Researcher: The target is a DUF6916 domain-containing protein from Pseudomonadota: MSAIPTHAELTESLGGLFTLTSQQGTAVQARLIGAPAGVPMDDDYVCYHALFELPLGVQLPQDNYRVDAPDGRAWMLFATPTRPQKNGAATLCIVIHTVKPAAQQPVESPQ

The starting nanobody, numbered sequentially along its chain, is: QLQLVESGGGLVQAGGSLRLSCTASGFADIMGWFRQGPGKEREFVASIFGNGRSTYYADSVKGRFTISRDNAKNTLYLQMNSLKSEDTAVYYCAALEFPAAVLLTSPSQYSYWGKGTRVTVSS

Modeller: All structures and binding effects here are inferred by computation, not measured.

Researcher: What does Leu104Tyr do in the binder?

Modeller: Computed binding goes down sharply. Leu104 makes a backbone hydrogen bond with target Gly25 and rests on target Ala27. Tyrosine leaves no reliable binding pose, perhaps because its ring fits poorly there.

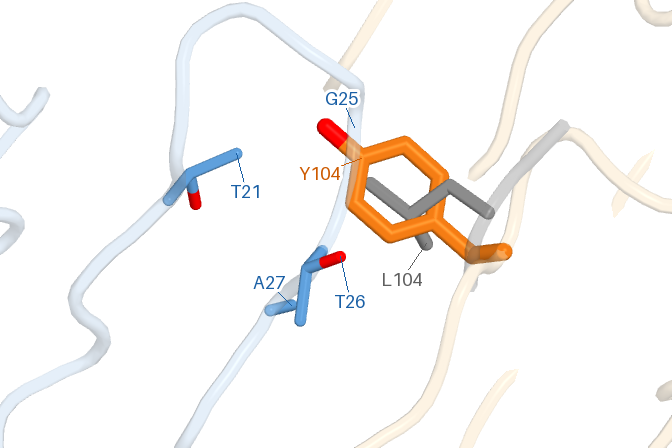
Leu104Tyr near target Gly25 and Ala27, with the old side chain gray, the new one orange and target residues blue. Throughout, dashed lines are the polar contacts of just the one model drawn; the text follows the consensus of the predictions, so the two can differ.

Researcher: And Leu104Pro?

Modeller: It also ranks far below the start, with no convincing pose. Proline lacks an amide hydrogen and constrains the backbone, which may disrupt pairing with target Gly25.

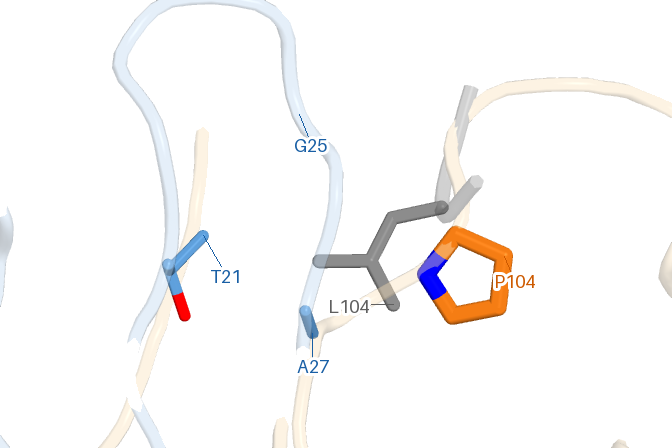
Leu104Pro overlaid on the earlier pose, near target Gly25 and Ala27.

Researcher: What about Ser54Glu, Phe98Tyr and Leu103Asn together?

Modeller: Predicted binding is greatly reduced. Originally, Ser54 hydrogen-bonds to target Asp68, Phe98 covers target Thr19, Ala27, Val28 and Gln29, and Leu103 meets target Gly25. The variant cannot be placed reliably. Glutamate may repel that aspartate, but no mutation is isolated.

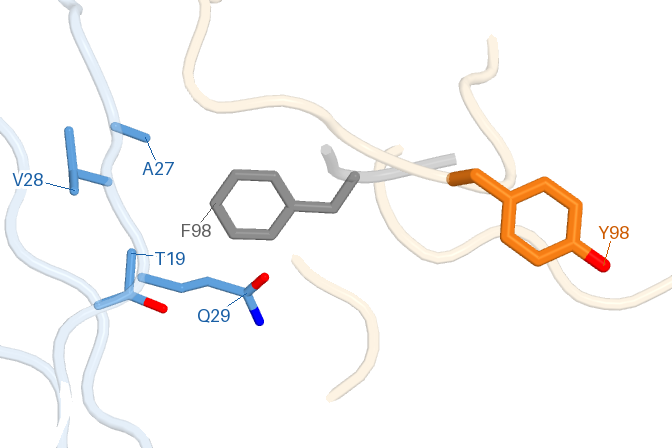
Phe98Tyr overlaid on the earlier pose, near target Thr19 and Ala27 to Gln29.

Researcher: Val102Tyr with Leu103Phe?

Modeller: The pair ranks far lower. Val102 pairs its backbone with target Ala27, and Leu103 lies against target Gly25. Two aromatic rings may crowd this strand, and no dependable pose emerges.

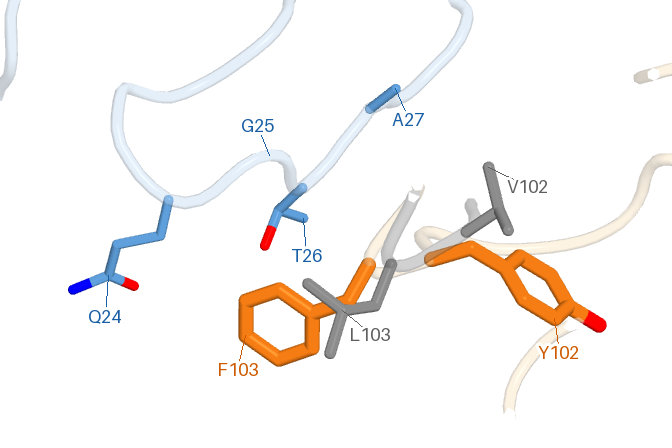
Val102Tyr and Leu103Phe beside target Gln24 to Ala27.

Researcher: How do Ser54His and Phe98Asn fare?

Modeller: They are predicted to be very damaging, and the pose becomes uncertain. Histidine may not reproduce serine's bond to target Asp68, while asparagine offers much less packing surface than phenylalanine.

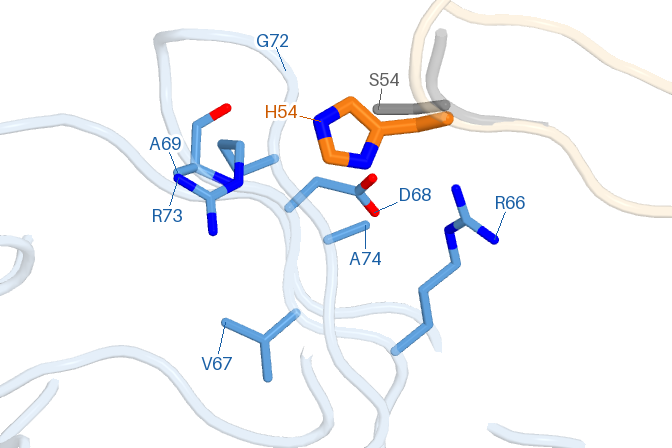
Ser54His overlaid on the earlier pose, near target Arg66, Asp68 and Gly72.

Researcher: What happens with Pro99Asn?

Modeller: Computed binding goes up, making this the best design so far. Proline only grazes target Gln29 and asparagine has no lasting contact, but binder Leu104 gains packing against target Gly25. Removing proline may let the loop settle differently.

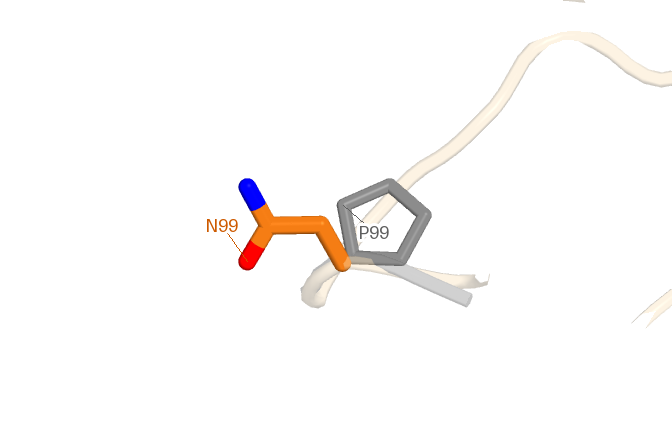
Pro99Asn, with no target residue close enough to draw.

Researcher: And adding Ala100Gly and Leu103Asp to that?

Modeller: Predicted binding is improved, and both carry forward. Glycine gives up alanine's packing on target Pro55, but keeps the backbone pairing with target Gln29 and adds another hydrogen bond to it. Asp103 only brushes target Gln24 to Thr26, where leucine packs on Gly25. Either mutation could be responsible.

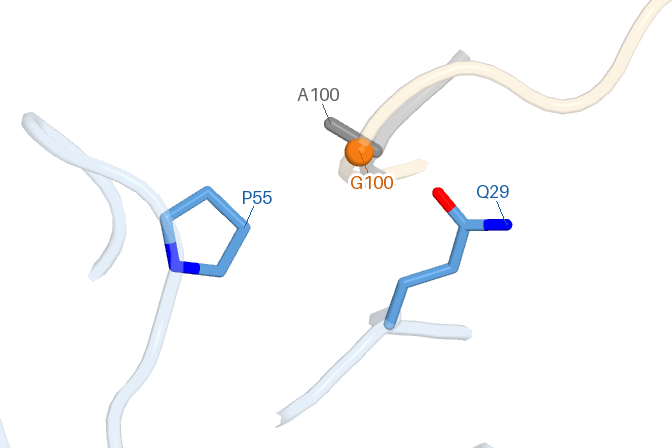
Ala100Gly beside target Gln29 and Pro55.

Researcher: What about Asn99Ile with Ser108Gly?

Modeller: This ranks higher and becomes the best design so far. Either residue at 99 at most skims target Gln29, and position 108 stays out of steady contact. The backbone of binder Phe98 gains a hydrogen bond to that glutamine, suggesting an indirect effect.

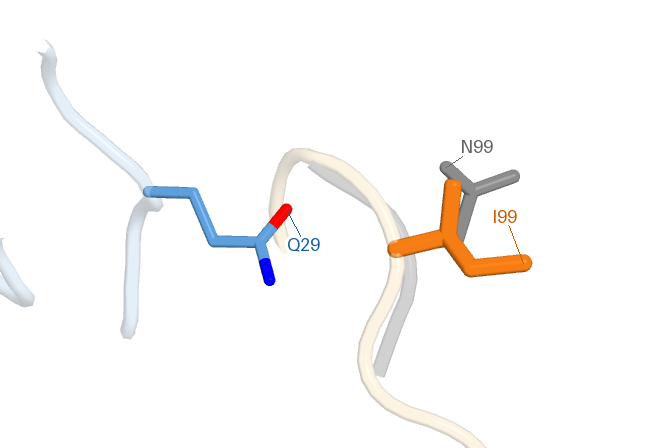
Asn99Ile near target Gln29.

Researcher: Phe49Val, Gly50Ser and Leu96Met?

Modeller: Together they are predicted to boost binding, and all are kept. None of the new residues holds a target contact, and Phe49's packing on target Thr19 and Ala27 disappears, as do the bonds from binder Phe98 and Gly100 to target Gln29. However, binder Arg53 gains hydrogen bonds to target Arg66 and Ala69 and packs against Gly72, so the nanobody may sit slightly differently.

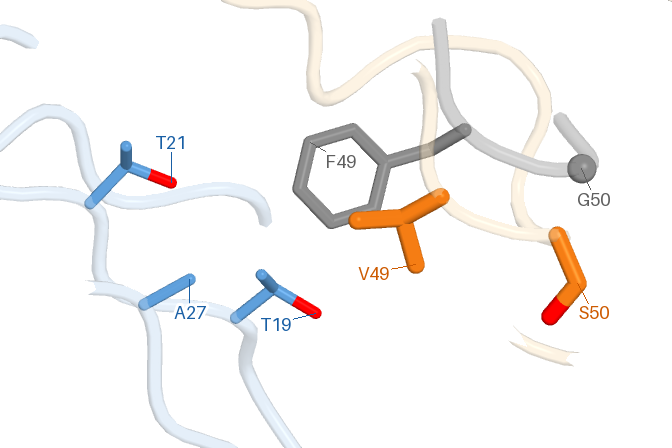
Phe49Val and Gly50Ser near target Thr19, Thr21 and Ala27.

Researcher: How about Asn51Leu with Gly100Ser?

Modeller: Computed binding goes down steeply. Ser100 hydrogen-bonds to target Gln29 and packs on Pro55, both of which glycine now only grazes. Leu51 loses asparagine's faint contacts with target Thr19 and Asp68, and binder Arg53 loses its bond to target Ala69. These mixed changes do not readily explain the drop.

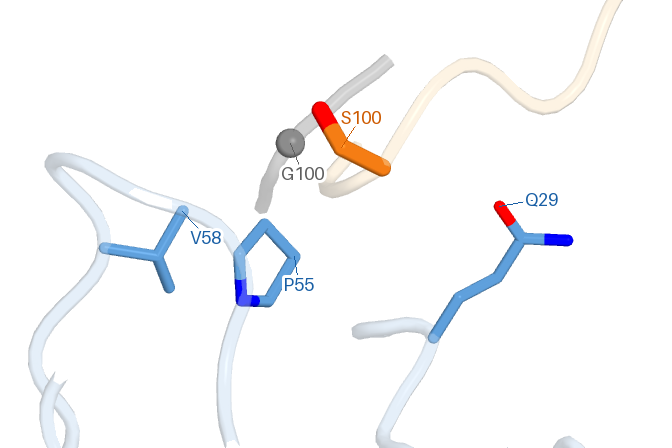
Gly100Ser beside target Gln29, Pro55 and Val58.

Researcher: And Gly100Ala alone?

Modeller: It ranks far lower, although alanine turns a glancing contact with target Pro55 into packing. The contacts do not explain this. The loop may need a backbone shape that glycine adopts more easily.

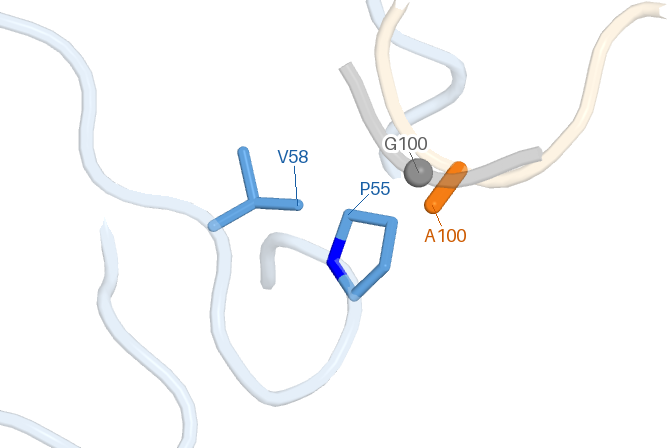
Gly100Ala beside target Pro55 and Val58.

Researcher: What does Tyr56Asp do?

Modeller: It is predicted to diminish binding greatly. Tyr56 lies across the target's turn from Gln23 to Gly25, hydrogen-bonding to the backbone at both ends. Aspartate probably lacks the reach and surface for this, and gives no trustworthy pose.

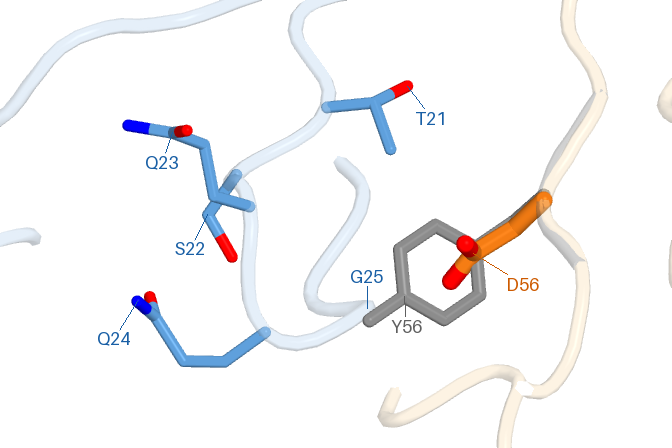
Tyr56Asp overlaid on the earlier pose, near target Thr21 to Gly25.

Researcher: Val102Thr with Thr105Val?

Modeller: Predicted binding is reduced. Thr102 keeps the backbone bond to target Ala27 but loses valine's packing there, while position 105 remains marginal. Binder Phe98 and Ala101 also lose packing on target Thr19 and Val28, respectively. Threonine resembles valine in shape, so its polarity may be the problem, though the mutations are not separated.

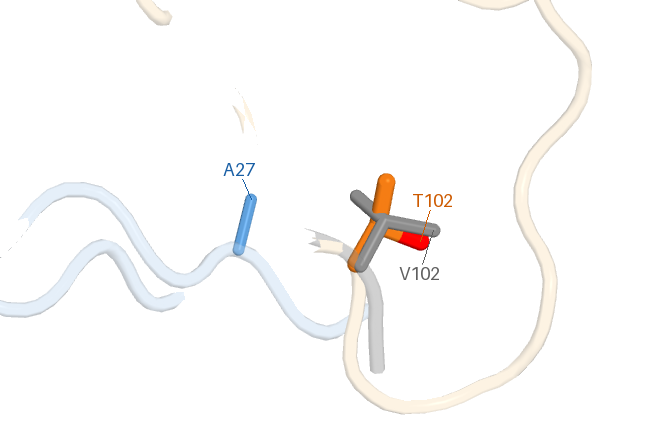
Val102Thr beside target Ala27.

Researcher: What about Thr55Ser and Phe98Val?

Modeller: That design ranks much lower. Val98 still reaches target Val28 and Gln29 but not Thr19 or Ala27, and Ser55 loses a faint touch on target Arg66. Binder Val49 and Asn51 gain contacts, while Arg53 loses its hold on target Arg66, Ala69 and Gly72. The ring may be needed to span both strands.

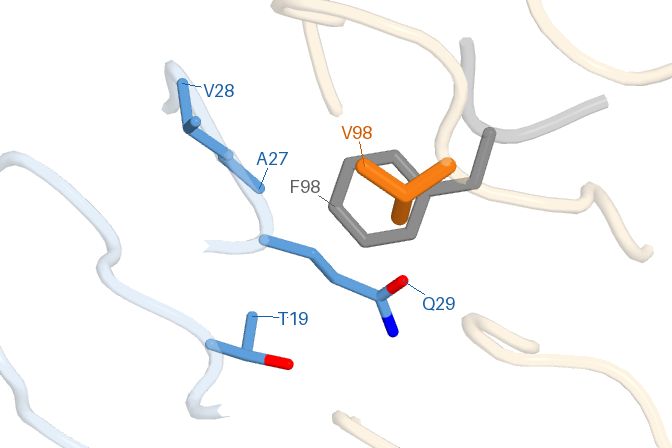
Phe98Val near target Thr19 and Ala27 to Gln29.

Researcher: Arg53Glu, Tyr56Gln and Asp103Gln?

Modeller: The combination is predicted to be highly damaging. Glu53 stays against target Gly72 without arginine's hydrogen bonds, and Gln56 abandons the turn, merely brushing target Thr21. Binder Ala101 and Leu104 lose packing too. New contacts, including Gln103's bond to the backbone of target Gln24, apparently cannot compensate.

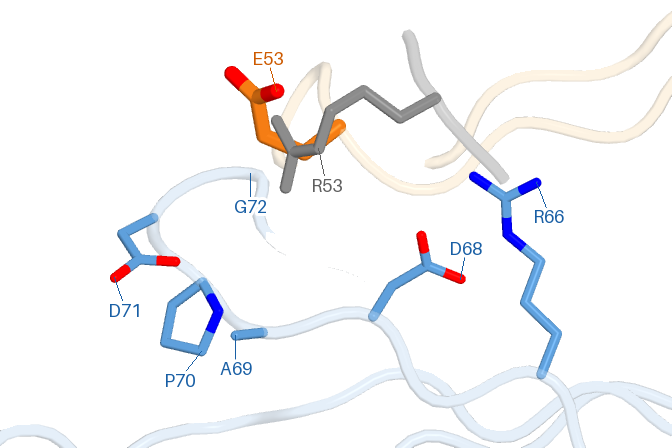
Arg53Glu near target Arg66, Asp68, Ala69 and Gly72.

Researcher: And Pro107Ala?

Modeller: Predicted binding is essentially unchanged. Neither residue engages the target steadily, and the best design so far keeps proline.

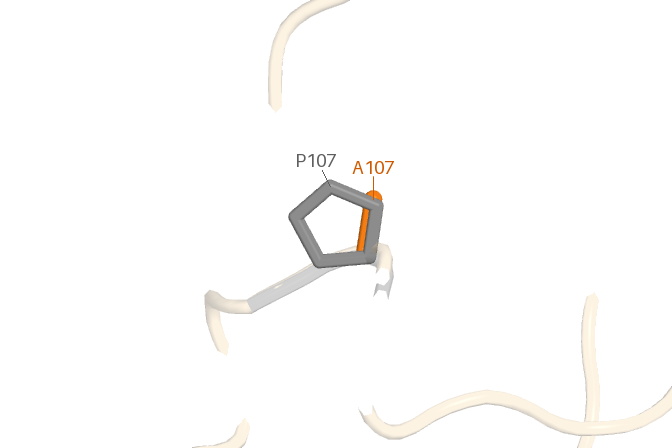
Pro107Ala, with no target residue near enough to show.

Researcher: How do Ala101Ile and Leu104Ile fare?

Modeller: Computed binding goes down markedly. Ile101 keeps contact with target Val58 but trades Val28 for Thr26. Ile104 retains its bond and packing with target Gly25 but loses Ala27, and binder Tyr56 stops packing on target Gln23. Branching close to the backbone may fit poorly at either position.

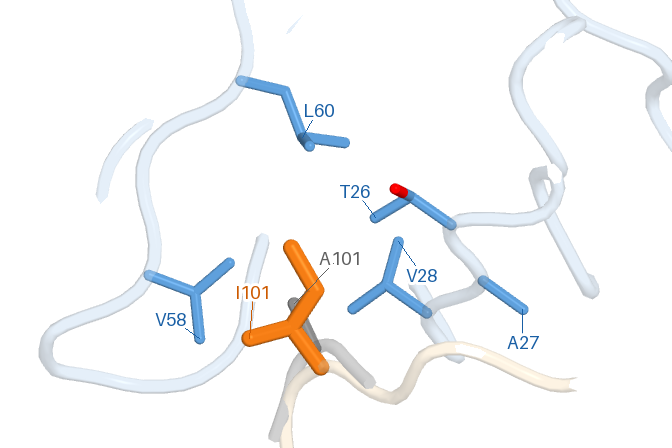
Ala101Ile near target Thr26, Val28 and Val58.

Researcher: What about Val102Tyr by itself?

Modeller: It ranks far below the best design so far. Valine pairs with and packs against target Ala27, whereas tyrosine yields no credible pose, suggesting there is too little room for a ring.

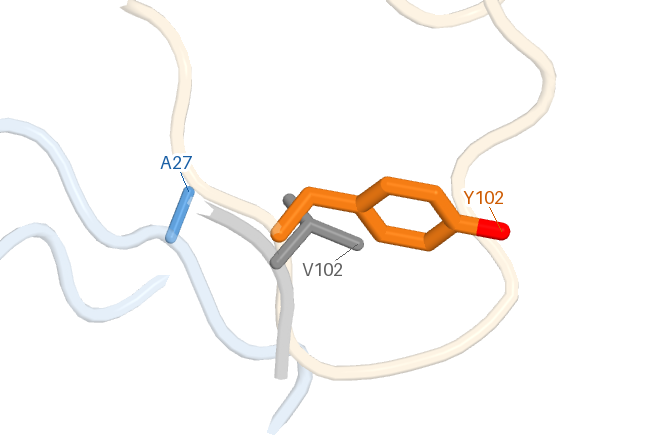
Val102Tyr beside target Ala27.

Researcher: Ser54Asp with Gly100Asp?

Modeller: Predicted binding is greatly reduced, with no settled pose. Asp54 puts a negative charge where serine bonds to target Asp68, and Asp100 adds bulk and charge where glycine skims target Pro55 and Val58. Either could contribute.

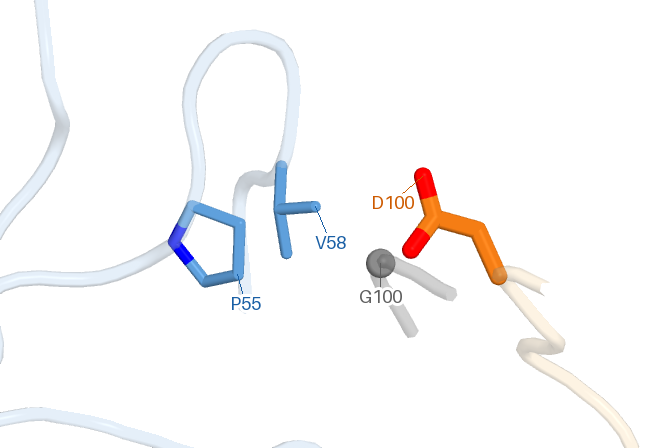
Gly100Asp overlaid on the earlier pose, near target Pro55 and Val58.

Researcher: Which design is best overall?

Modeller: The one carrying Phe49Val, Gly50Ser, Leu96Met, Pro99Ile, Ala100Gly, Leu103Asp and Ser108Gly. It ranks far above the start, with a confidently predicted interface: QLQLVESGGGLVQAGGSLRLSCTASGFADIMGWFRQGPGKEREFVASIVSNGRSTYYADSVKGRFTISRDNAKNTLYLQMNSLKSEDTAVYYCAAMEFIGAVDLTSPGQYSYWGKGTRVTVSS

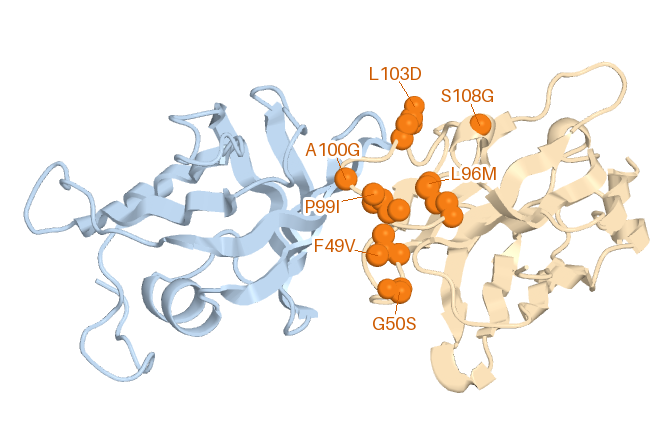
The final complex, with the target pale blue, the binder pale orange and side chains differing from the start as orange spheres.

Researcher: What does this target want from a binder?

Modeller: The predictions favor a loop that pairs its backbone with target Gly25 and Ala27, using nonpolar Leu104 and compact Val102. They favor glycine at 100 and probably a small Ala101 against target Val28 and Val58. Binder Phe98 supplies a broad packing surface, and Tyr56 both covers and hydrogen-bonds to the target's turn. Small, neutral Ser54 suits target Asp68, while binder Arg53 holds the neighboring residues.

They disfavor tyrosine at binder positions 102 or 104, proline at 99 or 104, aspartate at 56 and even alanine at 100. Acidic residues at 53 or 54 and replacements for Phe98 also look unfavorable, though that evidence comes only from combined mutations.